# Designing a nanobody against an archaeal winged helix-turn-helix protein

The target is a winged helix-turn-helix domain-containing protein from Archaea.

Target sequence: MGTDRDRVWAGVLRVSNEQAGFSIEEISRVCEELFGEDAPSRDTIDDTVATMIEWNVLESFGFNGGVTYYIRNDEDINP

Starting nanobody, numbered sequentially along the chain: QVQLQESGGGLVQPGGSLTLSCAASGYTSSIALVGWFRQAPGKENEGVAAITSSRGLTTYADSVKGRFTISRDNAKDTVYLRMNSLKPEDTAIYYCASKDRGLKYSPDFDYWGQGTQVTVSS

Folding the sequences together gives this model.
Amino acid sequence: MGTDRDRVWAGVLRVSNEQAGFSIEEISRVCEELFGEDAPSRDTIDDTVATMIEWNVLESFGFNGGVTYYIRNDEDINP
Amino acid sequence: QVQLQESGGGLVQPGGSLTLSCAASGYTSSIALVGWFRQAPGKENEGVAAITSSRGLTTYADSVKGRFTISRDNAKDTVYLRMNSLKPEDTAIYYCASKDRGLKYSPDFDYWGQGTQVTVSS
């Protein structure tokens, strides 16, 4: 298990292996697939993503329709 | 400072192909992401494709999936947009843009090229 923040992190890892850029909506979708009723709230996703940007784990970019997208900025994932 | 120079635009018939190039110069090691955007007359700027510098992962707008391919040549600091099966709706000024690595919240790309016109004439 883990905290809601850990669940957001798991969703980000999952979606970032599928595509370069991803939106909050895509993170939410993947979190729902992974965790169902235990999926983190939209507010928790937003807050966690903001923290990831502060820690230089994610960067943001604009792409289409005013939607903010993110990329994972970690070349050296060392589990 | 990063400078971007687009090339390869032109006039093409529907169903035709073009390849755009974006040559980057300056402090190119700071680039995290390169994207292609386009703006048709009277429309908002829209993202077309993007590629990461580190792992080369790509993202495409739904309207171009299967027809356009973004790629890069790391040795030459050049990103390409191969456009196949072009439609009149693809007519636009195409811009290359880059985003530096950083701790910023801003979704804005940091550097933009001058644009290259692509016209698909019916």
């Amino acid at each position: 298990m883990g905290t809601d923040r850990d669940r957001v992190w798991a969703g980000v890892l999952r979606v970032s292996n599928e595509q370069a850029g991803f939106s909050i909506e895509e993170i939410s979708r993947v979190c729902e697939e992974l965790f169902g009723e235990d999926a983190p709230s939209r507010d928790t996703i937003d807050d966690t993503v903001a923290t990831m940007i502060e820690w230089n784990v994610l960067e943001s970019f604009g792409f289409n329709g005013g939607v903010t997208y993110y990329i994972r900025n970690d070349e050296d994932i060392n589990p | 400072q990063v400078q971007l120079q687009e090339s390869g635009g032109g006039l093409v018939q529907p169903g035709g192909s073009l390849t755009l190039s974006c040559a980057a110069s300056g402090y190119t090691s700071s680039i995290a992401l390169v994207g292609w955007f386009r703006q048709a007359p009277g429309k908002e700027n829209e993202g077309v494709a993007a590629i990461t510098s580190s792992r080369g992962l790509t993202t495409y707008a739904d309207s171009v999936k299967g027809r356009f391919t973004i790629s890069r040549d790391n040795a030459k600091d050049t990103v390409y947009l191969r456009m196949n099966s072009l439609k009149p709706e693809d007519t636009a000024i195409y811009y290359c843009a880059s985003k530096d690595r950083g701790l910023k919240y801003s979704p804005d790309f940091d550097y933009w090229g001058q644009g290259t016109q692509v016209t698909v004439s019916s």

Every structure here, and every gain, loss or tie, is a computational estimate rather than a measurement.

## CDR3 near the target's S60

The first candidate, S106N in the nanobody's CDR3, scores level with the starting design. The original serine has a backbone-mediated hydrogen bond with the target's S60, while asparagine only grazes that residue. The bond appears dispensable, and the starting sequence remains the working design.

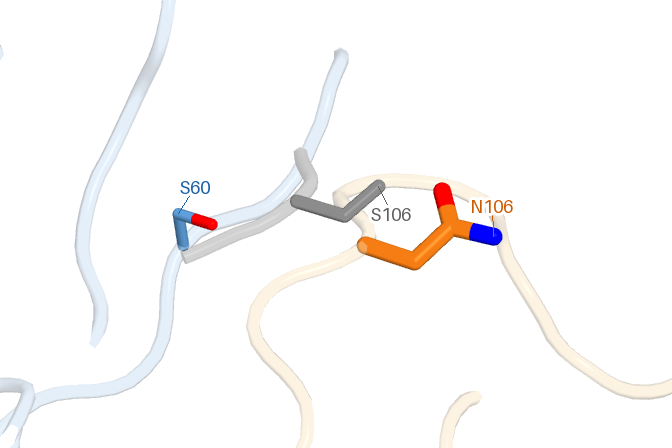
S106N beside the target's S60, with the old side chain in gray, the new one in orange and target residues in blue. Throughout, dashed lines are the polar contacts of just the one model drawn; some don't hold up in repeat predictions, and the text doesn't count them.

Next door, Y105F makes no appreciable difference to the ranking. Tyrosine rests against I53 on a target helix. Phenylalanine keeps that contact, also reaches E54, and hydrogen-bonds to the target's S60 through its backbone. The ring seems to do the job without its hydroxyl, but there is no advantage to carry forward.

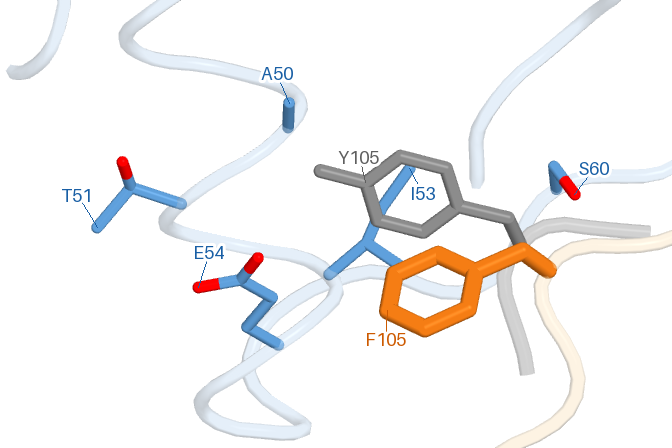
Y105F with the target's I53, E54 and S60.

## CDR2 and the flanks of CDR3

R55F/L57S, both in CDR2, ranks about the same as the working design. Phenylalanine removes a positive charge from beside the target's R72 and lies against D74 and E75, while serine gives up leucine's contact with the target's A20. The pose shifts, separating the binder's L33 from I71 and breaking the bond from its G102 to E59. Gains and losses may cancel, and neither replacement is kept.

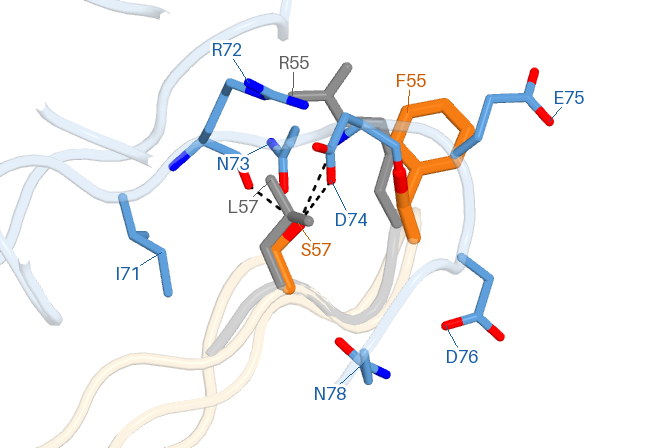
R55F/L57S near the target's R72, D74 and E75, with the old binder laid onto the new pose.

With T58S/K104I, predicted binding is again essentially unchanged. Serine preserves the hydrogen bond from CDR2 to the target's A20, as one might expect of a bond between two backbones. In CDR3, isoleucine nestles against the target's I53 and N56, where lysine only skimmed I53 and S60. The binder's T59 also settles against G21, yet the extra packing brings no net benefit.

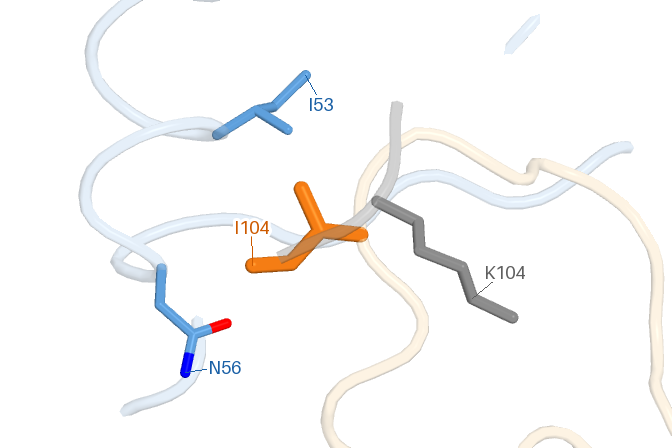
K104I with the target's I53 and N56.

D100L/S106N, both in CDR3, scores neither above nor below the working design. Aspartate and leucine at position 100 are both at the fringe of the target's E59, and asparagine again loses the bond to S60. Removing an acid near a glutamate might sound helpful, but the two are probably too loosely associated for it to matter.

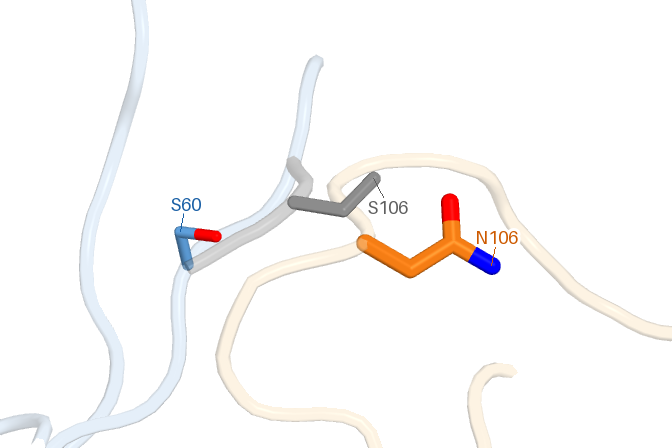
S106N, from the D100L/S106N candidate, beside the target's S60.

K104L/S106N also comes out even. Leucine trades lysine's glancing contacts for packing against the target's E54, and asparagine makes only slight contact with S60. Neither pair with a hydrophobic residue at position 104 has improved on the working design, so lysine stays.

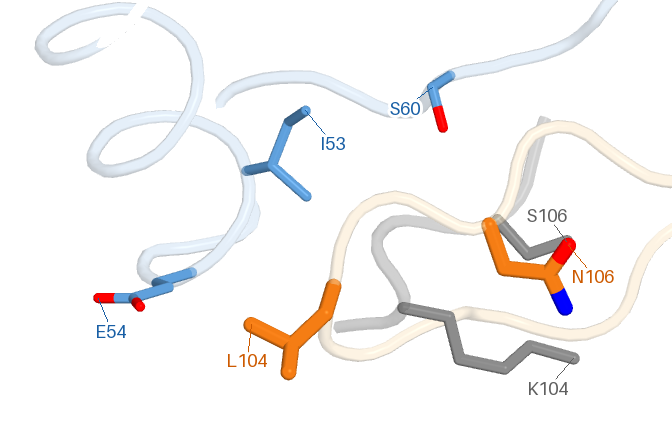
K104L/S106N with the target's I53, E54 and S60.

The charge reversal D100K leaves predicted binding about where it was. Lysine could in principle pair with the target's E59, but it remains as peripheral as aspartate. Elsewhere, the binder's R55 gains a salt bridge to D74 and its K104 a backbone hydrogen bond to S60. The contacts do not explain why these additions bring no gain.

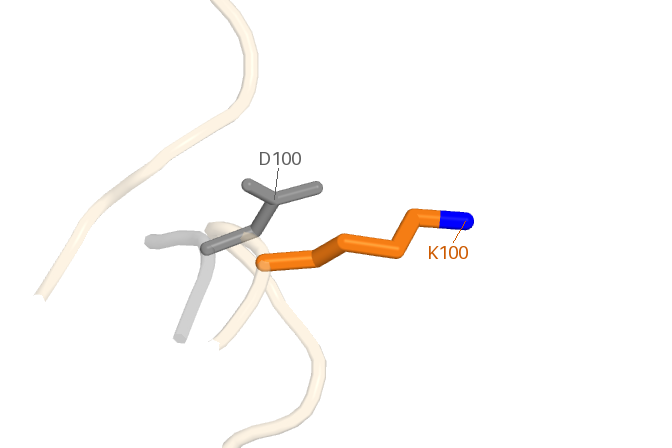
D100K, with no target residue close enough to be drawn.

A32N/R55D ties with the working design. In CDR1, asparagine brushes the target's E59 and I71 much as alanine did, and just reaches D74. In CDR2, aspartate removes the like-charge pairing with the target's R72 but finds no stable partner. The binder's Y105 picks up contact with E54. Relieving the apparent repulsion is not enough in this pair, and the starting sequence stays.

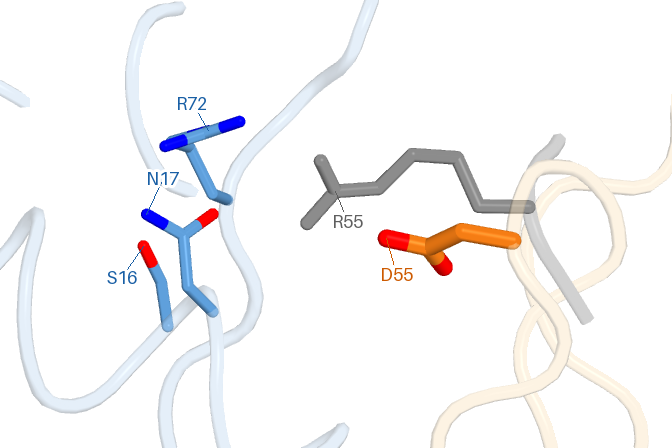
R55D near the target's S16, N17 and R72.

## Around the target's F61 and E59

T58I/F109I is a predicted loss. In the working design, T58 in CDR2 bonds backbone to backbone with the target's A20, and F109 in CDR3 lies against the target's F61. The candidate has no reliably predicted binding mode, so its contacts cannot be read. Losing aromatic packing is a plausible cause, but the two replacements cannot be separated, and both are dropped.

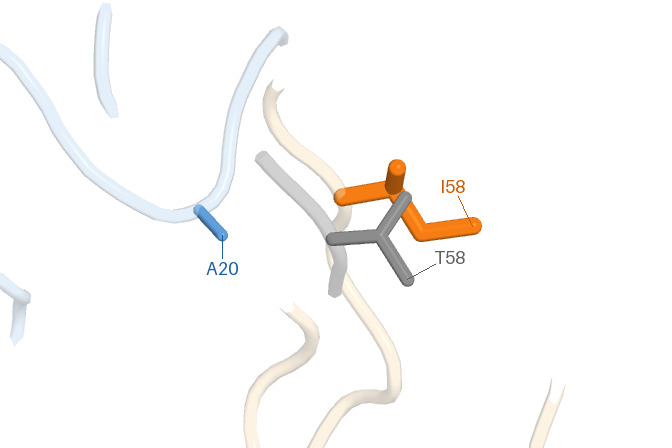
T58I beside the target's A20.

L33F, in CDR1, ranks worse than the working design. Leucine sits against F61 and I71, a hydrophobic patch on the target's strands. With phenylalanine the placement of the nanobody becomes uncertain. The ring is suitably nonpolar, so its bulk or rigid shape is the likelier problem.

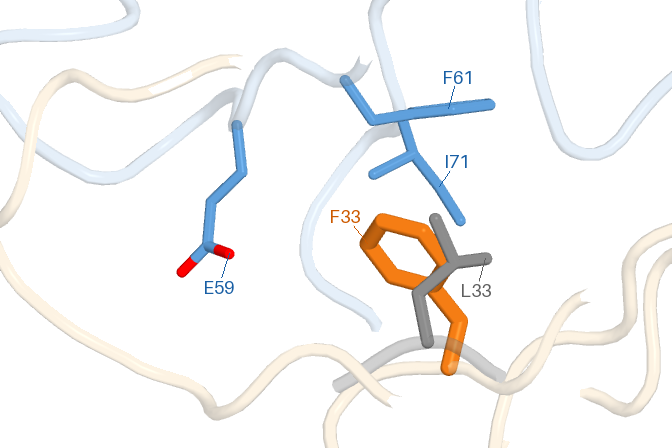
L33F with the target's E59, F61 and I71.

L33I/S54G has a roughly neutral predicted effect. Isoleucine, the same size as leucine, maintains contact with the target's F61 and I71. Glycine in CDR2 gives up serine's hydrogen bond and packing with E75 and only skirts D76, while the framework's G47 loses its bond to the target's N64. The interface appears to tolerate these changes, but they are not adopted.

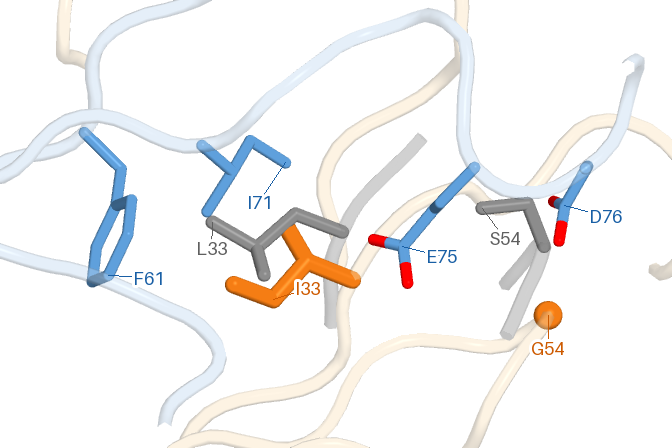
L33I/S54G with the target's F61, I71, E75 and D76.

L33R is predicted to bind worse. Leucine's contacts with the target's F61 and I71 give way to a pose too uncertain to interpret. A long, charged side chain is probably a poor match for that nonpolar patch, even with the target's acidic E59 nearby.

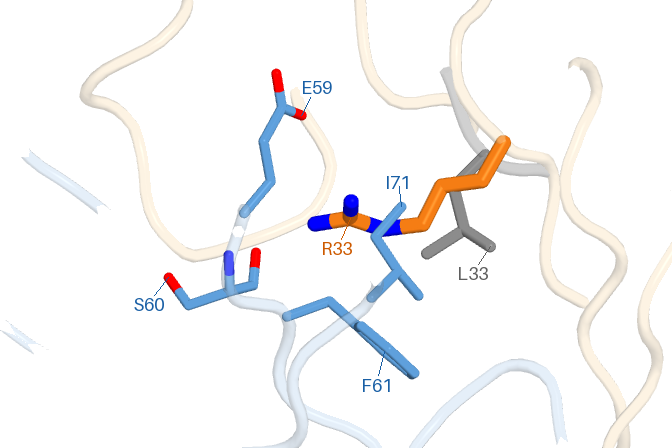
L33R near the target's E59, F61 and I71, with the variant laid onto the earlier design's pose.

For L33M/S106A, the ranking hardly moves. Flexible, nonpolar methionine retains the target's F61 and I71 and extends to A20. Alanine loses serine's bond to S60, and the binder's K99 gains a salt bridge with E59. In this combination methionine seems to be accommodated, though without benefit.

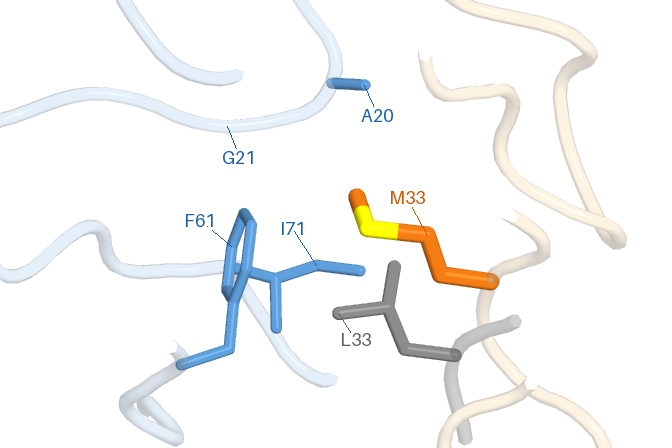
L33M with the target's A20, G21, F61 and I71.

G102L, in CDR3, scores on a par with the working design. Glycine's backbone hydrogen-bonds to the target's E59, whereas leucine has no persistent contact with the target. That bond apparently contributes little, and the working design is still the starting sequence.

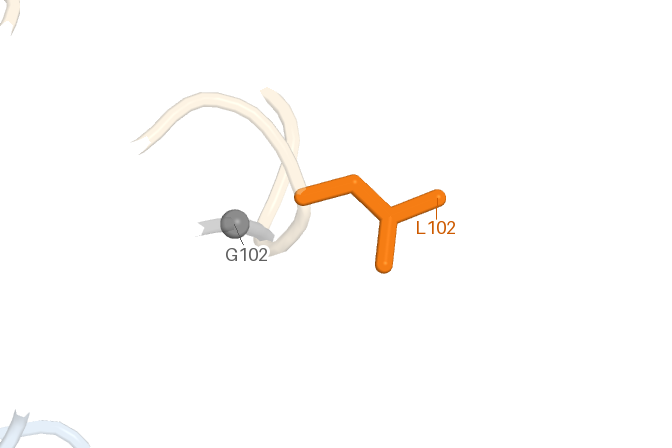
G102L, with the old binder laid onto the new pose and no target residue close enough to be drawn.

## The target's strands and the loop at A20

P107L, in CDR3, is predicted to stabilize the complex. Proline touches the target's F61 and forms a backbone-to-backbone hydrogen bond with G62. Leucine keeps both and adds packing against S60 and T68. Elsewhere, the binder's K104 bonds to N56 and leans on E59, and its R55 forms a salt bridge with D74.

Leucine's longer reach probably covers this surface more fully, and removing proline's constraint may help the loop settle. P107L enters the working design.

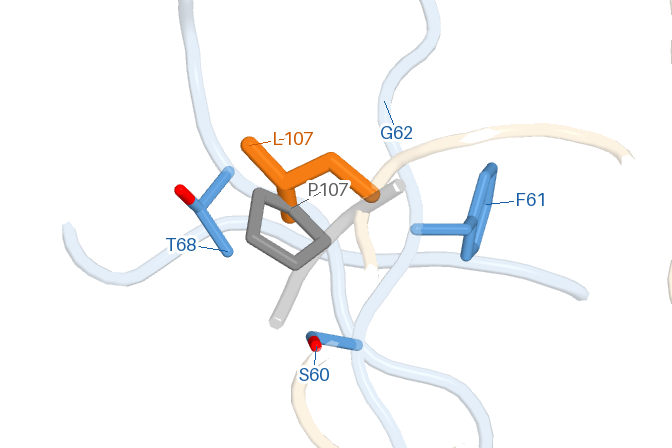
P107L with the target's S60, F61, G62 and T68.

T52S, in CDR2, scores far above this new working design. Threonine presses against the target's A20 and I71, while serine, one methyl group smaller, makes only light contact with them. Meanwhile the binder's L57 gains packing against N17, and its T59 against G21.

One reading is that the methyl group held CDR2 slightly off the target, so that trimming it lets neighboring residues fit better. T52S is carried forward alongside P107L.

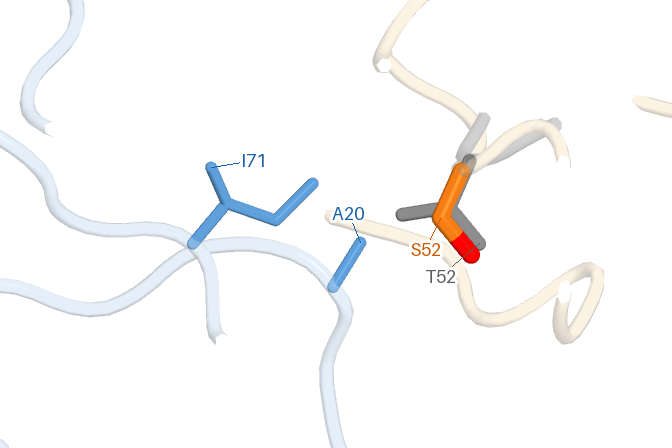
T52S with the target's A20 and I71.

L33M, now made alone on the updated working design, produces a large predicted loss. As before, methionine keeps leucine's contacts with the target's F61 and I71 and adds A20. This time, however, the binder's T59 loses its hydrogen bond to the backbone of A20, and its K99 loses one to the backbone of S60.

The same replacement was tolerated with S106A in the starting sequence, so context appears to matter. Perhaps the refitted interface has less room for methionine's reach toward A20. Leucine stays.

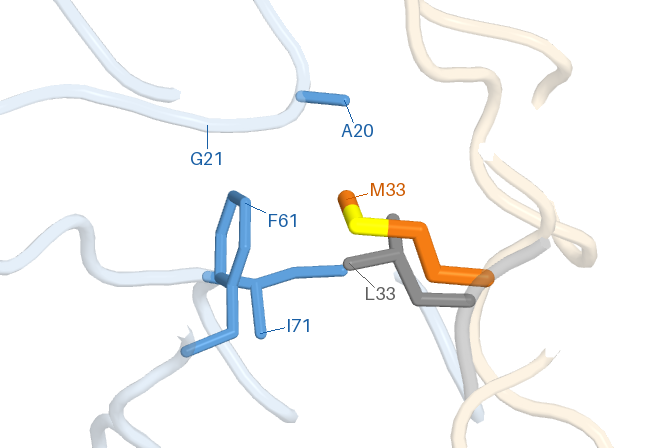
L33M in the updated design, with the target's A20, G21, F61 and I71.

T59M/L103Q ranks better than the working design. In CDR2, threonine hydrogen-bonds to the backbone of the target's A20 and G21 and touches G21 and F63. Methionine sacrifices those bonds but keeps the packing and extends it to the target's F61 and Y69. In CDR3, glutamine stays on the margin of the target's E59 and S60, as leucine did.

A pliable, sulfur-containing side chain suits a cluster of aromatic rings, which makes methionine the likelier contributor, although neither replacement is tested alone. Both join the working design.

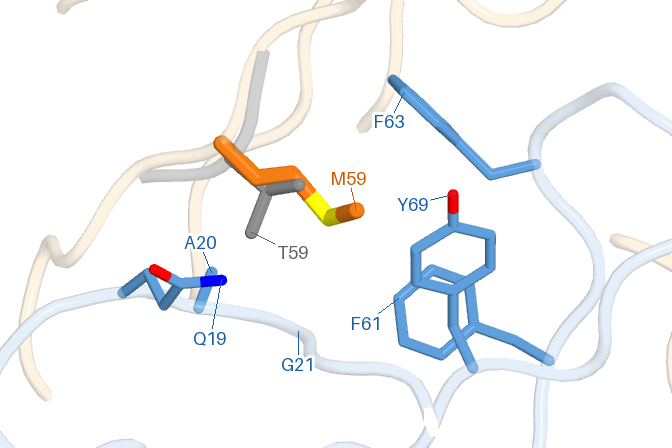
T59M with the target's G21, F61, F63 and Y69.

## The helical edges of the site

R55Y/Y105F scores below the working design. By now R55 in CDR2, though still near the target's R72, forms a salt bridge with D74 and hydrogen bonds with N17 and the backbone of S16. Tyrosine holds on to none of these. In CDR3, phenylalanine preserves the contacts with the target's I53 and S60, although the binder's K104 loses its bond to the backbone of I53.

Losing arginine's polar network is the more plausible cause, since Y105F was neutral earlier, albeit in another background. Earlier pairs that removed R55 may have been tolerated because that network had not yet formed. Neither replacement is kept.

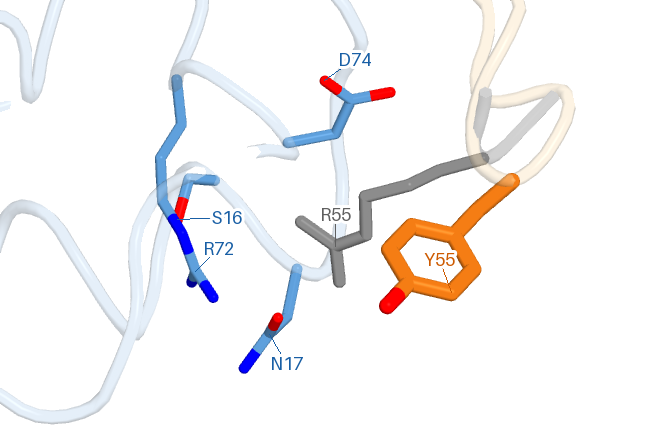
R55Y with the target's S16, N17, R72 and D74.

## What this target wants from a binder

The best design overall carries T52S/T59M/L103Q/P107L. It ranks far better than the start, and its interface is predicted with confidence.

Final sequence: QVQLQESGGGLVQPGGSLTLSCAASGYTSSIALVGWFRQAPGKENEGVAAISSSRGLTMYADSVKGRFTISRDNAKDTVYLRMNSLKPEDTAIYYCASKDRGQKYSLDFDYWGQGTQVTVSS

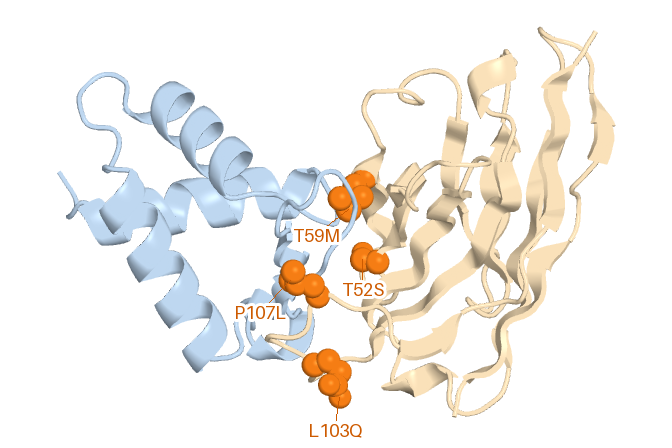
The final complex, with the target in pale blue, the binder in pale orange and the side chains that differ from the start as orange spheres.

The predictions favor nonpolar coverage of the target's F61 and its neighbors. The binder's L33, M59, L107 and F109 all meet that ring, as does K99, while the framework's F37 joins M59 against the target's F63. Leucine is preferred to proline at binder position 107, and methionine appears well suited to 59. Position 33 is best left as leucine, although isoleucine was tolerated in one early pair.

Beside the target's A20 and I71, the predictions strongly favor the smaller serine over threonine at binder position 52. Backbone hydrogen bonds hold the surrounding segments, linking the binder's T58 to A20, G47 to F63, L107 to G62 and K104 to S60. At the edges, the final model supports an arginine at binder position 55 to bridge the target's D74 and N17, and an aromatic ring at 105 against I53.

The replacements to avoid are phenylalanine or arginine at binder position 33, methionine there in the refitted interface, and the pairs T58I/F109I and R55Y/Y105F. Those tried at positions 100, 102 and 106 offer little. Added contacts alone are a poor guide: the predictions favor side chains that fit their own site while letting their neighbors reach the target.